# Nanobody design against a Noviherbaspirillum DUF2158 domain-containing protein

Target, DUF2158 domain-containing protein from Noviherbaspirillum: MASVITHHSVRIVTLEPGDTVATQGLPGDIILEDIGRGWITHFIDEDGTVESYEDPFDTYNKALGSAKAAAEYQASGE

Starting nanobody (both chains are numbered sequentially): QVQLQESGGGLVQPGGSLRLSCAASGFTSSIFLYRWYRQAPGEEREFVAFIILEKGLANYADSVKGRFTISRDNGKNTLYLQMNSLKPEDTAVYFCVADTDFGEDSWGQGTQVTVSS

The two are predicted to dock like this:
């Protein structure tokens, strides 16, 4: 079951095994996925386009902290 | 845990430059991410820049992109923000923030930057 937090009005979604970006993601979401050797991040823009950062973080806390920073960056748009 | 102290703020004319420093102490080996924020009087705190240390990845708010550069002194626990082509709208208190792989964040007390002719 994917978990969702909201940070600065951005959803940060943590996938569980069996979840996919396609099944759990909404436009504007930041998605964290455990690929076994670390956590990768997917960004869904407002038109639904997915851009993935494939260089994994070695811990969940790093992935989550970086996703929160990205959420704050998204919210800071002029 | 982690303590942060900003310095390098001051009064500067439009078009000028300043370099802010943020000295980290305590359990600094756990820091994986630094951020800069700013807050003008009567305004909400605004994201400025972040850097993910082991990836060397930096991002900037659109309002400062091309003018500000976040960096870190290798082997020292000091974060920098180089601010060029300063404008009156850059006037604010600037805060550095450190995030640890334990899920904690720490904030400095802030340093004042004033851009005025």
């Amino acid at each position: 079951m994917a978990s969702v937090i909201t940070h600065h009005s951005v959803r940060i979604v943590t996938l569980e095994p069996g979840d996919t970006v396609a099944t759990q993601g909404l436009p504007g979401d930041i998605i964290l996925e455990d690929i076994g050797r670390g956590w990768i991040t997917h960004f869904i823009d407002e038109d639904g386009t997915v851009e993935s950062y494939e260089d994994p973080f070695d811990t969940y806390n790093k992935a989550l902290g970086s996703a929160k920073a990205a959420a704050e960056y998204q919210a800071s748009g002029e | 845990q982690v303590q942060l102290q900003e310095s390098g703020g001051g009064l500067v004319q439009p078009g000028g430059s300043l370099r802010l420093s943020c000295a980290a102490s305590g359990f600094t080996s756990s820091i994986f991410l630094y951020r800069w924020y700013r807050q003008a009087p009567g305004e909400e705190r605004e994201f400025v820049a972040f850097i993910i240390l082991e990836k060397g990845l930096a991002n900037y708010a659109d309002s400062v992109k091309g003018r500000f550069t976040i960096s870190r002194d290798n082997g020292k626990n000091t974060l920098y923000l180089q601010m060029n082509s300063l404008k009156p709208e850059d006037t604010a208190v600037y805060f550095c923030v450190a995030d640890t792989d334990f899920g904690e964040d720490s904030w400095g007390q802030g340093t004042q930057v004033t851009v005025s002719s």

All structures here are computed models of the binder with its target, and the binding outcomes drawn from them are predictions, not measurements.

## 1. D101Y

D101Y, in the binder's CDR3, is predicted to weaken binding sharply. In the starting design, Asp101 hydrogen-bonds through its backbone to target Asn61 and packs against target Lys62. With tyrosine, the model finds no reliable binding arrangement. A bulky, neutral ring may be a poor substitute for a small acid beside that lysine. The starting design remains the current lead.

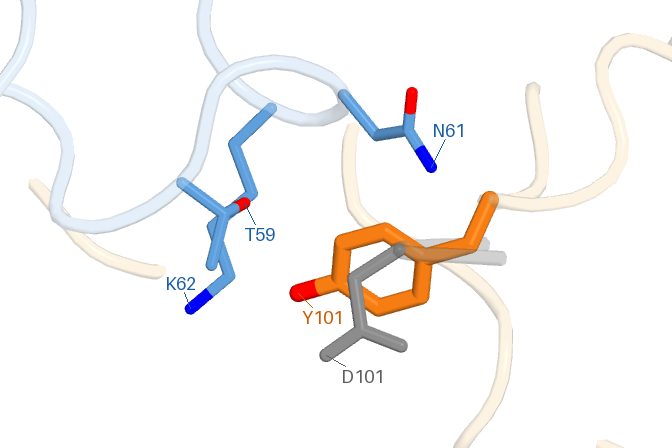
D101Y near target Thr59, Asn61 and Lys62, with the old side chain in gray, the new one in orange and target residues in blue. Here and below, any dashes link polar atoms that lie close in one sampled model; the text counts only contacts that most of the models share.

## 2. N59Y

The CDR2 mutation N59Y is predicted to strengthen binding greatly. Binder Asn59 only grazes target Tyr73, whereas Tyr59 packs against it, and binder Phe50 gains a contact with target Ala70. The longer aromatic side chain probably covers surface on the target helix that asparagine can hardly reach. This candidate becomes the current lead.

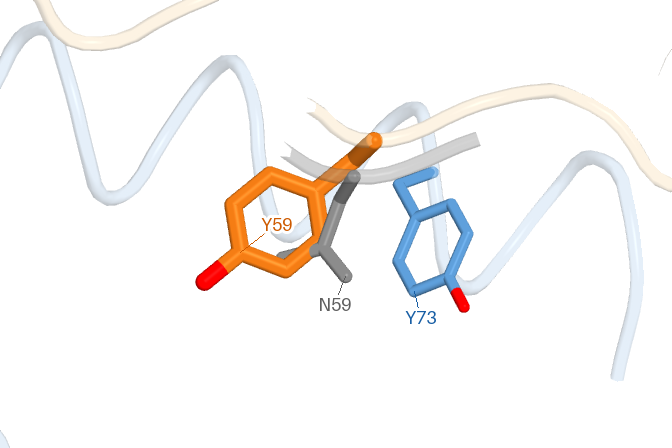
N59Y beside target Tyr73.

## 3. F50M

With F50M in CDR2, binding is predicted to weaken substantially. Binder Phe50 lies against target Ala69 and Ala70, whose small side chains leave room for a broad ring. Methionine is also hydrophobic, yet the candidate has no dependable pose, suggesting that a flexible chain cannot replace the flat, rigid surface. Phe50 stays.

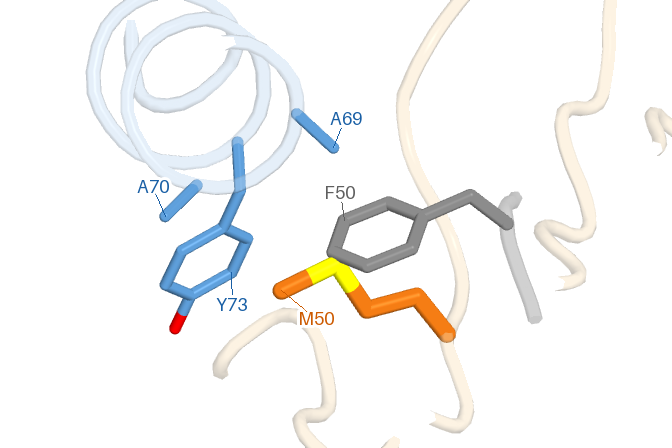
F50M with target Ala69, Ala70 and Tyr73.

## 4. E54Y

A large weakening of binding is predicted for E54Y, also in CDR2. Binder Glu54 forms a salt bridge with target Lys62 but sits near the like charge of target Asp58. Tyrosine removes both the attraction and the repulsion, and the modeled complex becomes uncertain. The salt bridge may be worth more than the repulsion costs, or the ring may not fit. The current lead keeps Glu54.

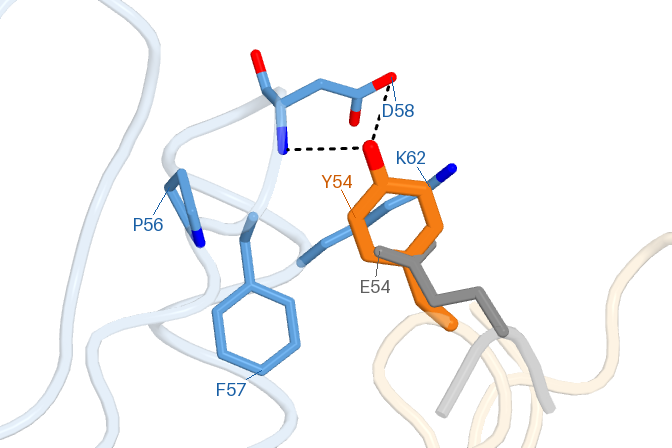
E54Y among target Pro56, Phe57, Asp58 and Lys62.

## 5. F50P

F50P is predicted to weaken binding severely. Proline cannot reproduce the binder phenylalanine's reach over target Ala69 and Ala70, and its constrained backbone may distort the start of CDR2. No trustworthy pose emerges, and the mutation is dropped.

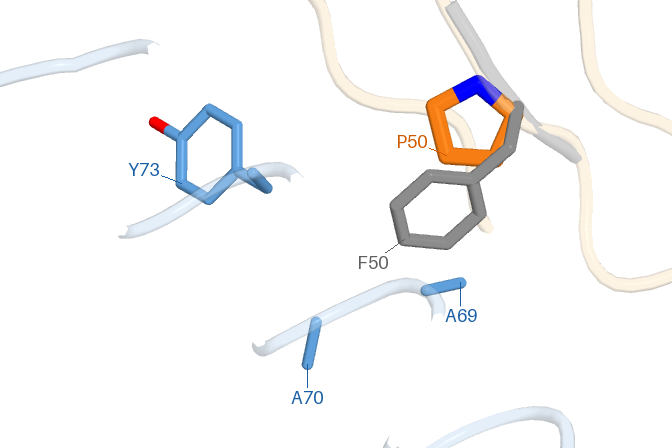
F50P with target Ala69, Ala70 and Tyr73.

## 6. F32P and G103R

Together, F32P in CDR1 and G103R in CDR3 are predicted to weaken binding greatly. In the current lead, binder Phe32 packs on target Lys62 and Gly65, while binder Gly103 just brushes target Asn61. The model cannot place this candidate with confidence. Proline removes a ring from the helix surface, and arginine adds bulk and positive charge, so either could be responsible. Neither is kept.

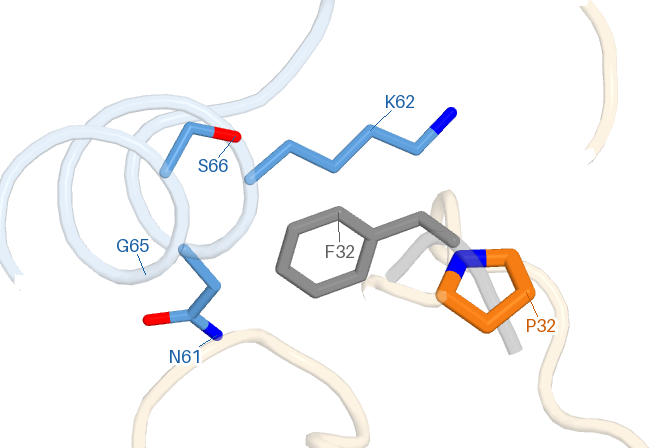
F32P, with the variant overlaid on the earlier design's pose, near target Asn61, Lys62, Gly65 and Ser66.

## 7. F32I

On its own, F32I is predicted to make binding much weaker, leaving the pose unresolved. Target Gly65 has no side chain, so the binder's phenylalanine can lie close to the helix while also meeting target Lys62. Branched isoleucine probably fits this shallow surface less well, despite being hydrophobic. The current lead is unchanged.

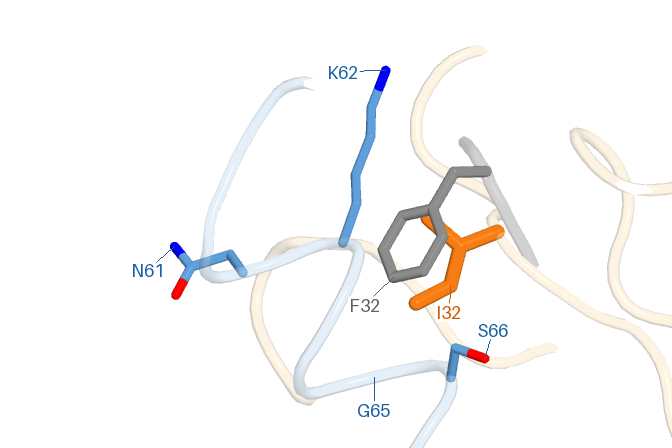
F32I facing target Asn61, Lys62, Gly65 and Ser66.

## 8. L33R and F50Y

The candidate combining L33R in CDR1 with F50Y in CDR2 is predicted to weaken binding markedly. Binder Leu33 and Phe50 both rest on target Ala69, with Phe50 also covering target Ala70. Arginine brings a charge to this nonpolar patch and tyrosine adds a hydroxyl. With no credible pose, their effects cannot be separated, and the pair is set aside.

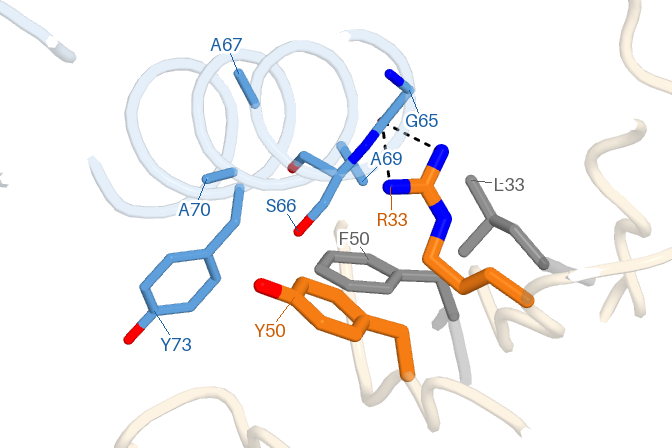
L33R and F50Y along target Gly65, Ser66, Ala67, Ala69, Ala70 and Tyr73.

## 9. F32Y and F50I

For F32Y paired with F50I, binding is predicted to weaken steeply. The binder's ring against target Lys62 and Gly65 gains a hydroxyl, while its ring over target Ala69 and Ala70 is removed. The complex no longer models convincingly. Losing the ring at 50 would fit the methionine and proline results, but this candidate does not isolate it. Both phenylalanines remain.

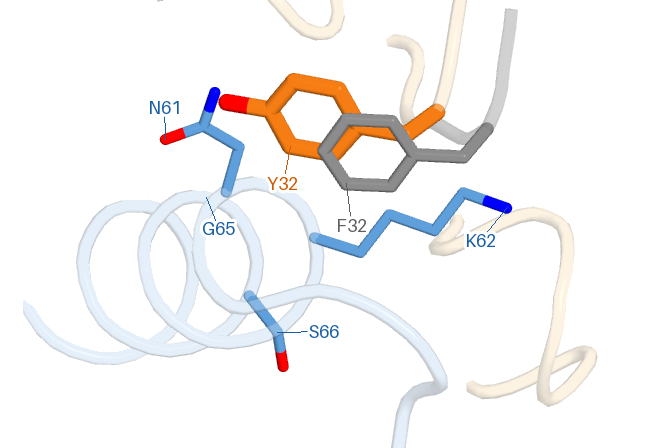
F32Y near target Asn61, Lys62, Gly65 and Ser66.

## 10. F50Y and F102D

F50Y, this time with F102D in CDR3, is predicted to strengthen binding. Binder Tyr50 keeps the packing on target Ala69 and Ala70 and extends it to target Tyr73. Binder Asp102, like the phenylalanine it replaces, makes only glancing contact with target Asn61. Elsewhere, binder Leu33 gains packing on target Ser66, and binder Phe47 on target Glu72.

The contacts point toward Tyr50, although neither mutation is tested alone. Its acceptance here also makes L33R the likelier cause of the loss in candidate 8. Both mutations enter the current lead.

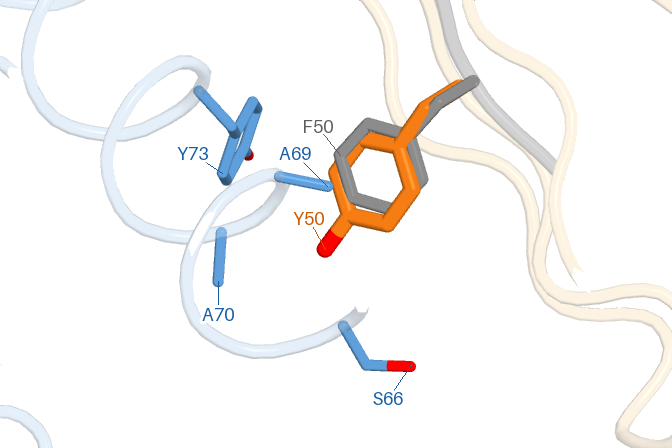
F50Y against target Ser66, Ala69, Ala70 and Tyr73.

## 11. D101E

D101E leaves predicted binding essentially unchanged. Binder Glu101 preserves the backbone hydrogen bond to target Asn61, and its longer side chain adds packing and a salt bridge with target Lys62. These contacts bring no evident benefit, perhaps because ordering flexible, solvated side chains offsets the attraction. Asp101 is retained.

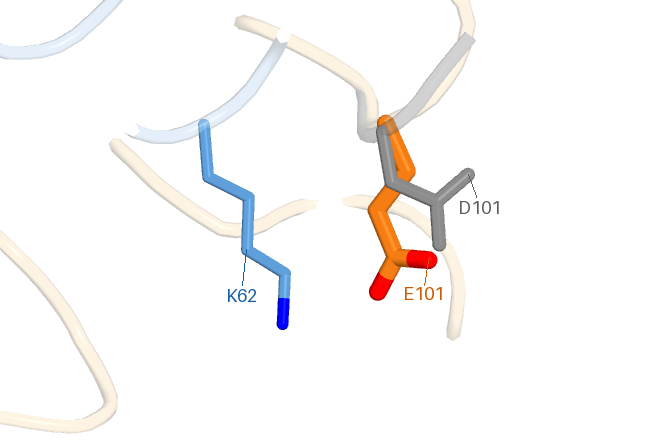
D101E beside target Lys62.

## 12. F32Y and L57F

Predicted binding holds about level when F32Y is combined with L57F in CDR2. Binder Tyr32 still packs on target Lys62 and hydrogen-bonds to the backbone of target Asn61, but loses the contact with target Gly65. Binder Leu57 packs on target Tyr53, whereas its phenylalanine replacement finds no consistent partner. Packing on target Ser66 passes from binder Leu33 to Ile52.

Gains and losses may cancel. Tyrosine appears tolerable at 32, which shifts suspicion in candidate 9 toward F50I. Neither mutation is carried forward.

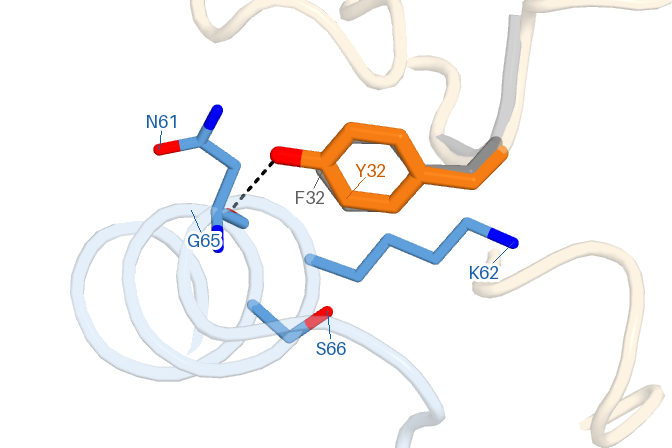
F32Y with target Asn61, Lys62, Gly65 and Ser66.

## 13. Y59F

Y59F is predicted to neither strengthen nor weaken binding appreciably. Binder Phe59 packs on target Tyr73 as the tyrosine does, although framework Tyr37 of the binder loses its packing on target Glu72. The ring, rather than the hydroxyl, therefore seems to supply the benefit at 59. The current lead keeps Tyr59.

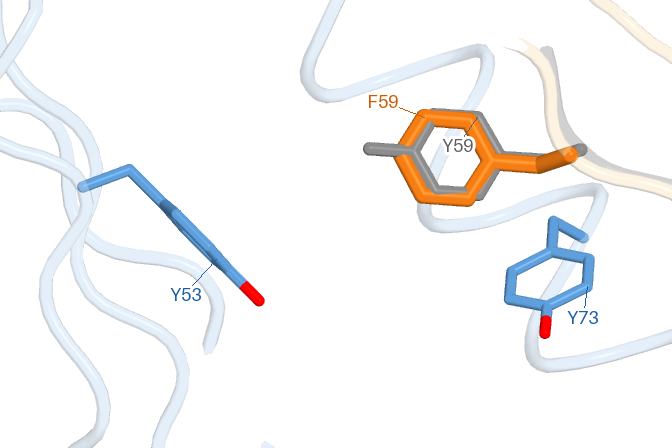
Y59F with target Tyr53 and Tyr73.

## 14. R35N and Y59D

R35N in CDR1, together with Y59D, is predicted to weaken binding considerably. Asparagine cannot form the salt bridge that binder Arg35 makes with target Glu72, and aspartate replaces the ring against target Tyr73 with a small charged group. The resulting pose is unreliable. Either change could account for this, and both are discarded.

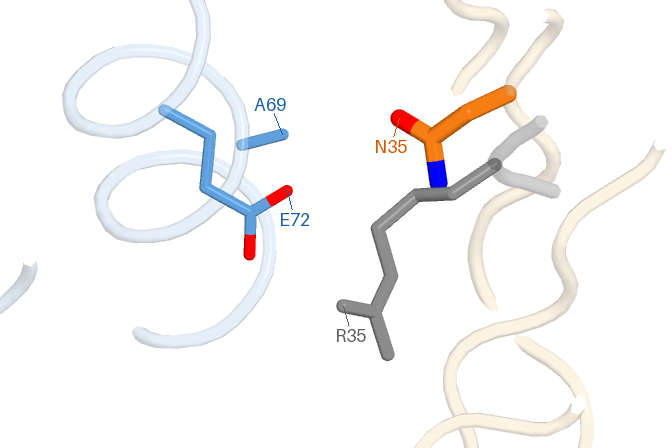
R35N near target Ala69 and Glu72.

## 15. I52S and D101Q

Binding is predicted to weaken sharply with I52S in CDR2 and D101Q in CDR3. Serine offers little of the hydrophobic surface that binder Ile52 presents to target Phe57. Glutamine could in principle keep the backbone hydrogen bond to target Asn61, but it removes the negative charge near target Lys62. The model settles on no clear arrangement, so the cause remains open and the current lead stands.

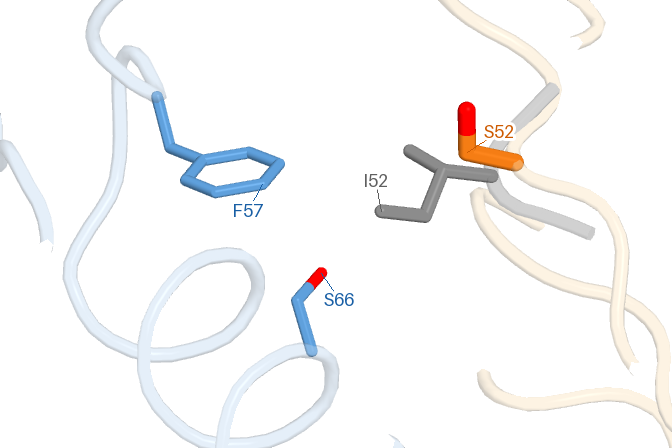
I52S, with the variant overlaid on the earlier design's pose, near target Phe57 and Ser66.

## 16. K55F

K55F, in CDR2, is predicted to strengthen binding. Binder Lys55 packs on target Tyr53 and Phe57, and forms a salt bridge and a hydrogen bond with target Asp55, the latter to its backbone. Phenylalanine gives up these polar interactions and packs across target Tyr53, Asp55, Pro56 and Phe57. Covering this ring-rich loop seems to be worth more than pairing with its charge. The salt bridge between binder Arg35 and target Glu72 also disappears, so it may be dispensable. This candidate becomes the current lead.

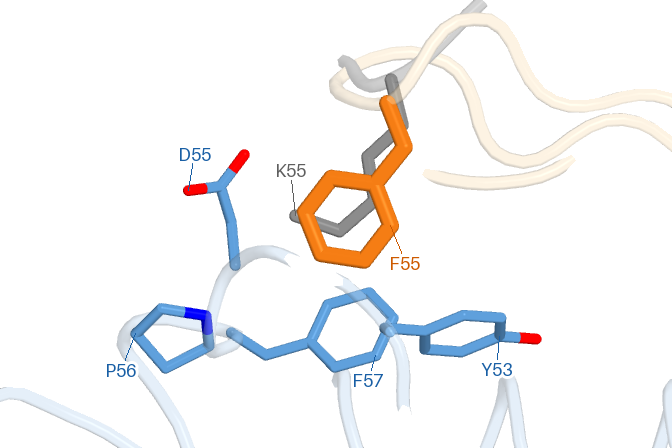
K55F against target Tyr53, Asp55, Pro56 and Phe57.

## Final design

The best design overall carries F50Y, K55F, N59Y and F102D. Its interface is modeled with confidence, and it is predicted to bind much more strongly than the starting nanobody.

Final sequence: QVQLQESGGGLVQPGGSLRLSCAASGFTSSIFLYRWYRQAPGEEREFVAYIILEFGLAYYADSVKGRFTISRDNGKNTLYLQMNSLKPEDTAVYFCVADTDDGEDSWGQGTQVTVSS

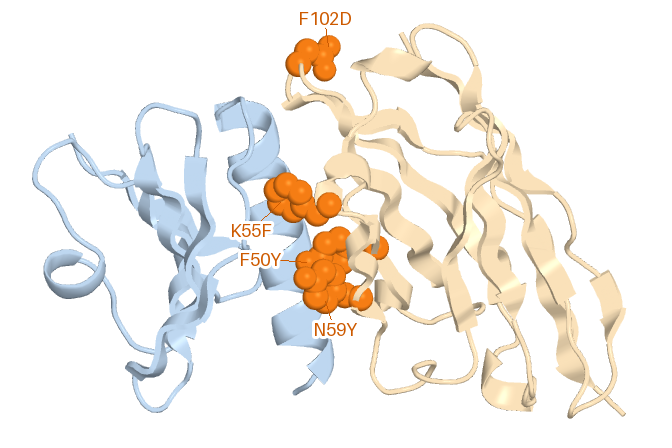
The final complex, with the target in pale blue, the binder in pale orange and side chains that differ from the start as orange spheres.

## What this target wants from a binder

The predictions favor aromatic coverage of the target's helix and neighboring loop. On the helix, that means phenylalanine or possibly tyrosine at binder position 32 against target Lys62, a ring at 50 over target Ala69 and Ala70, and either tyrosine or phenylalanine at 59 against target Tyr73. Binder Leu33 adds packing on target Ser66 and Ala69, while framework Tyr37 and Phe47 engage the region around target Glu72.

On the loop from target Tyr53 to Phe57, the models prefer phenylalanine to lysine at binder position 55, supported by hydrophobic Ile52 and Leu57. Near target Lys62, they favor acids: glutamate at binder position 54, and aspartate or glutamate at 101.

The predictions argue against nonaromatic replacements at binder positions 32 and 50, and against tyrosine at 54 or 101. Arginine at 33, serine at 52 and aspartate at 59 are suspect, though seen only in paired mutations. Extra salt bridges do not reliably improve predicted binding, and the clearest gains come from rings placed against the target's own aromatic residues.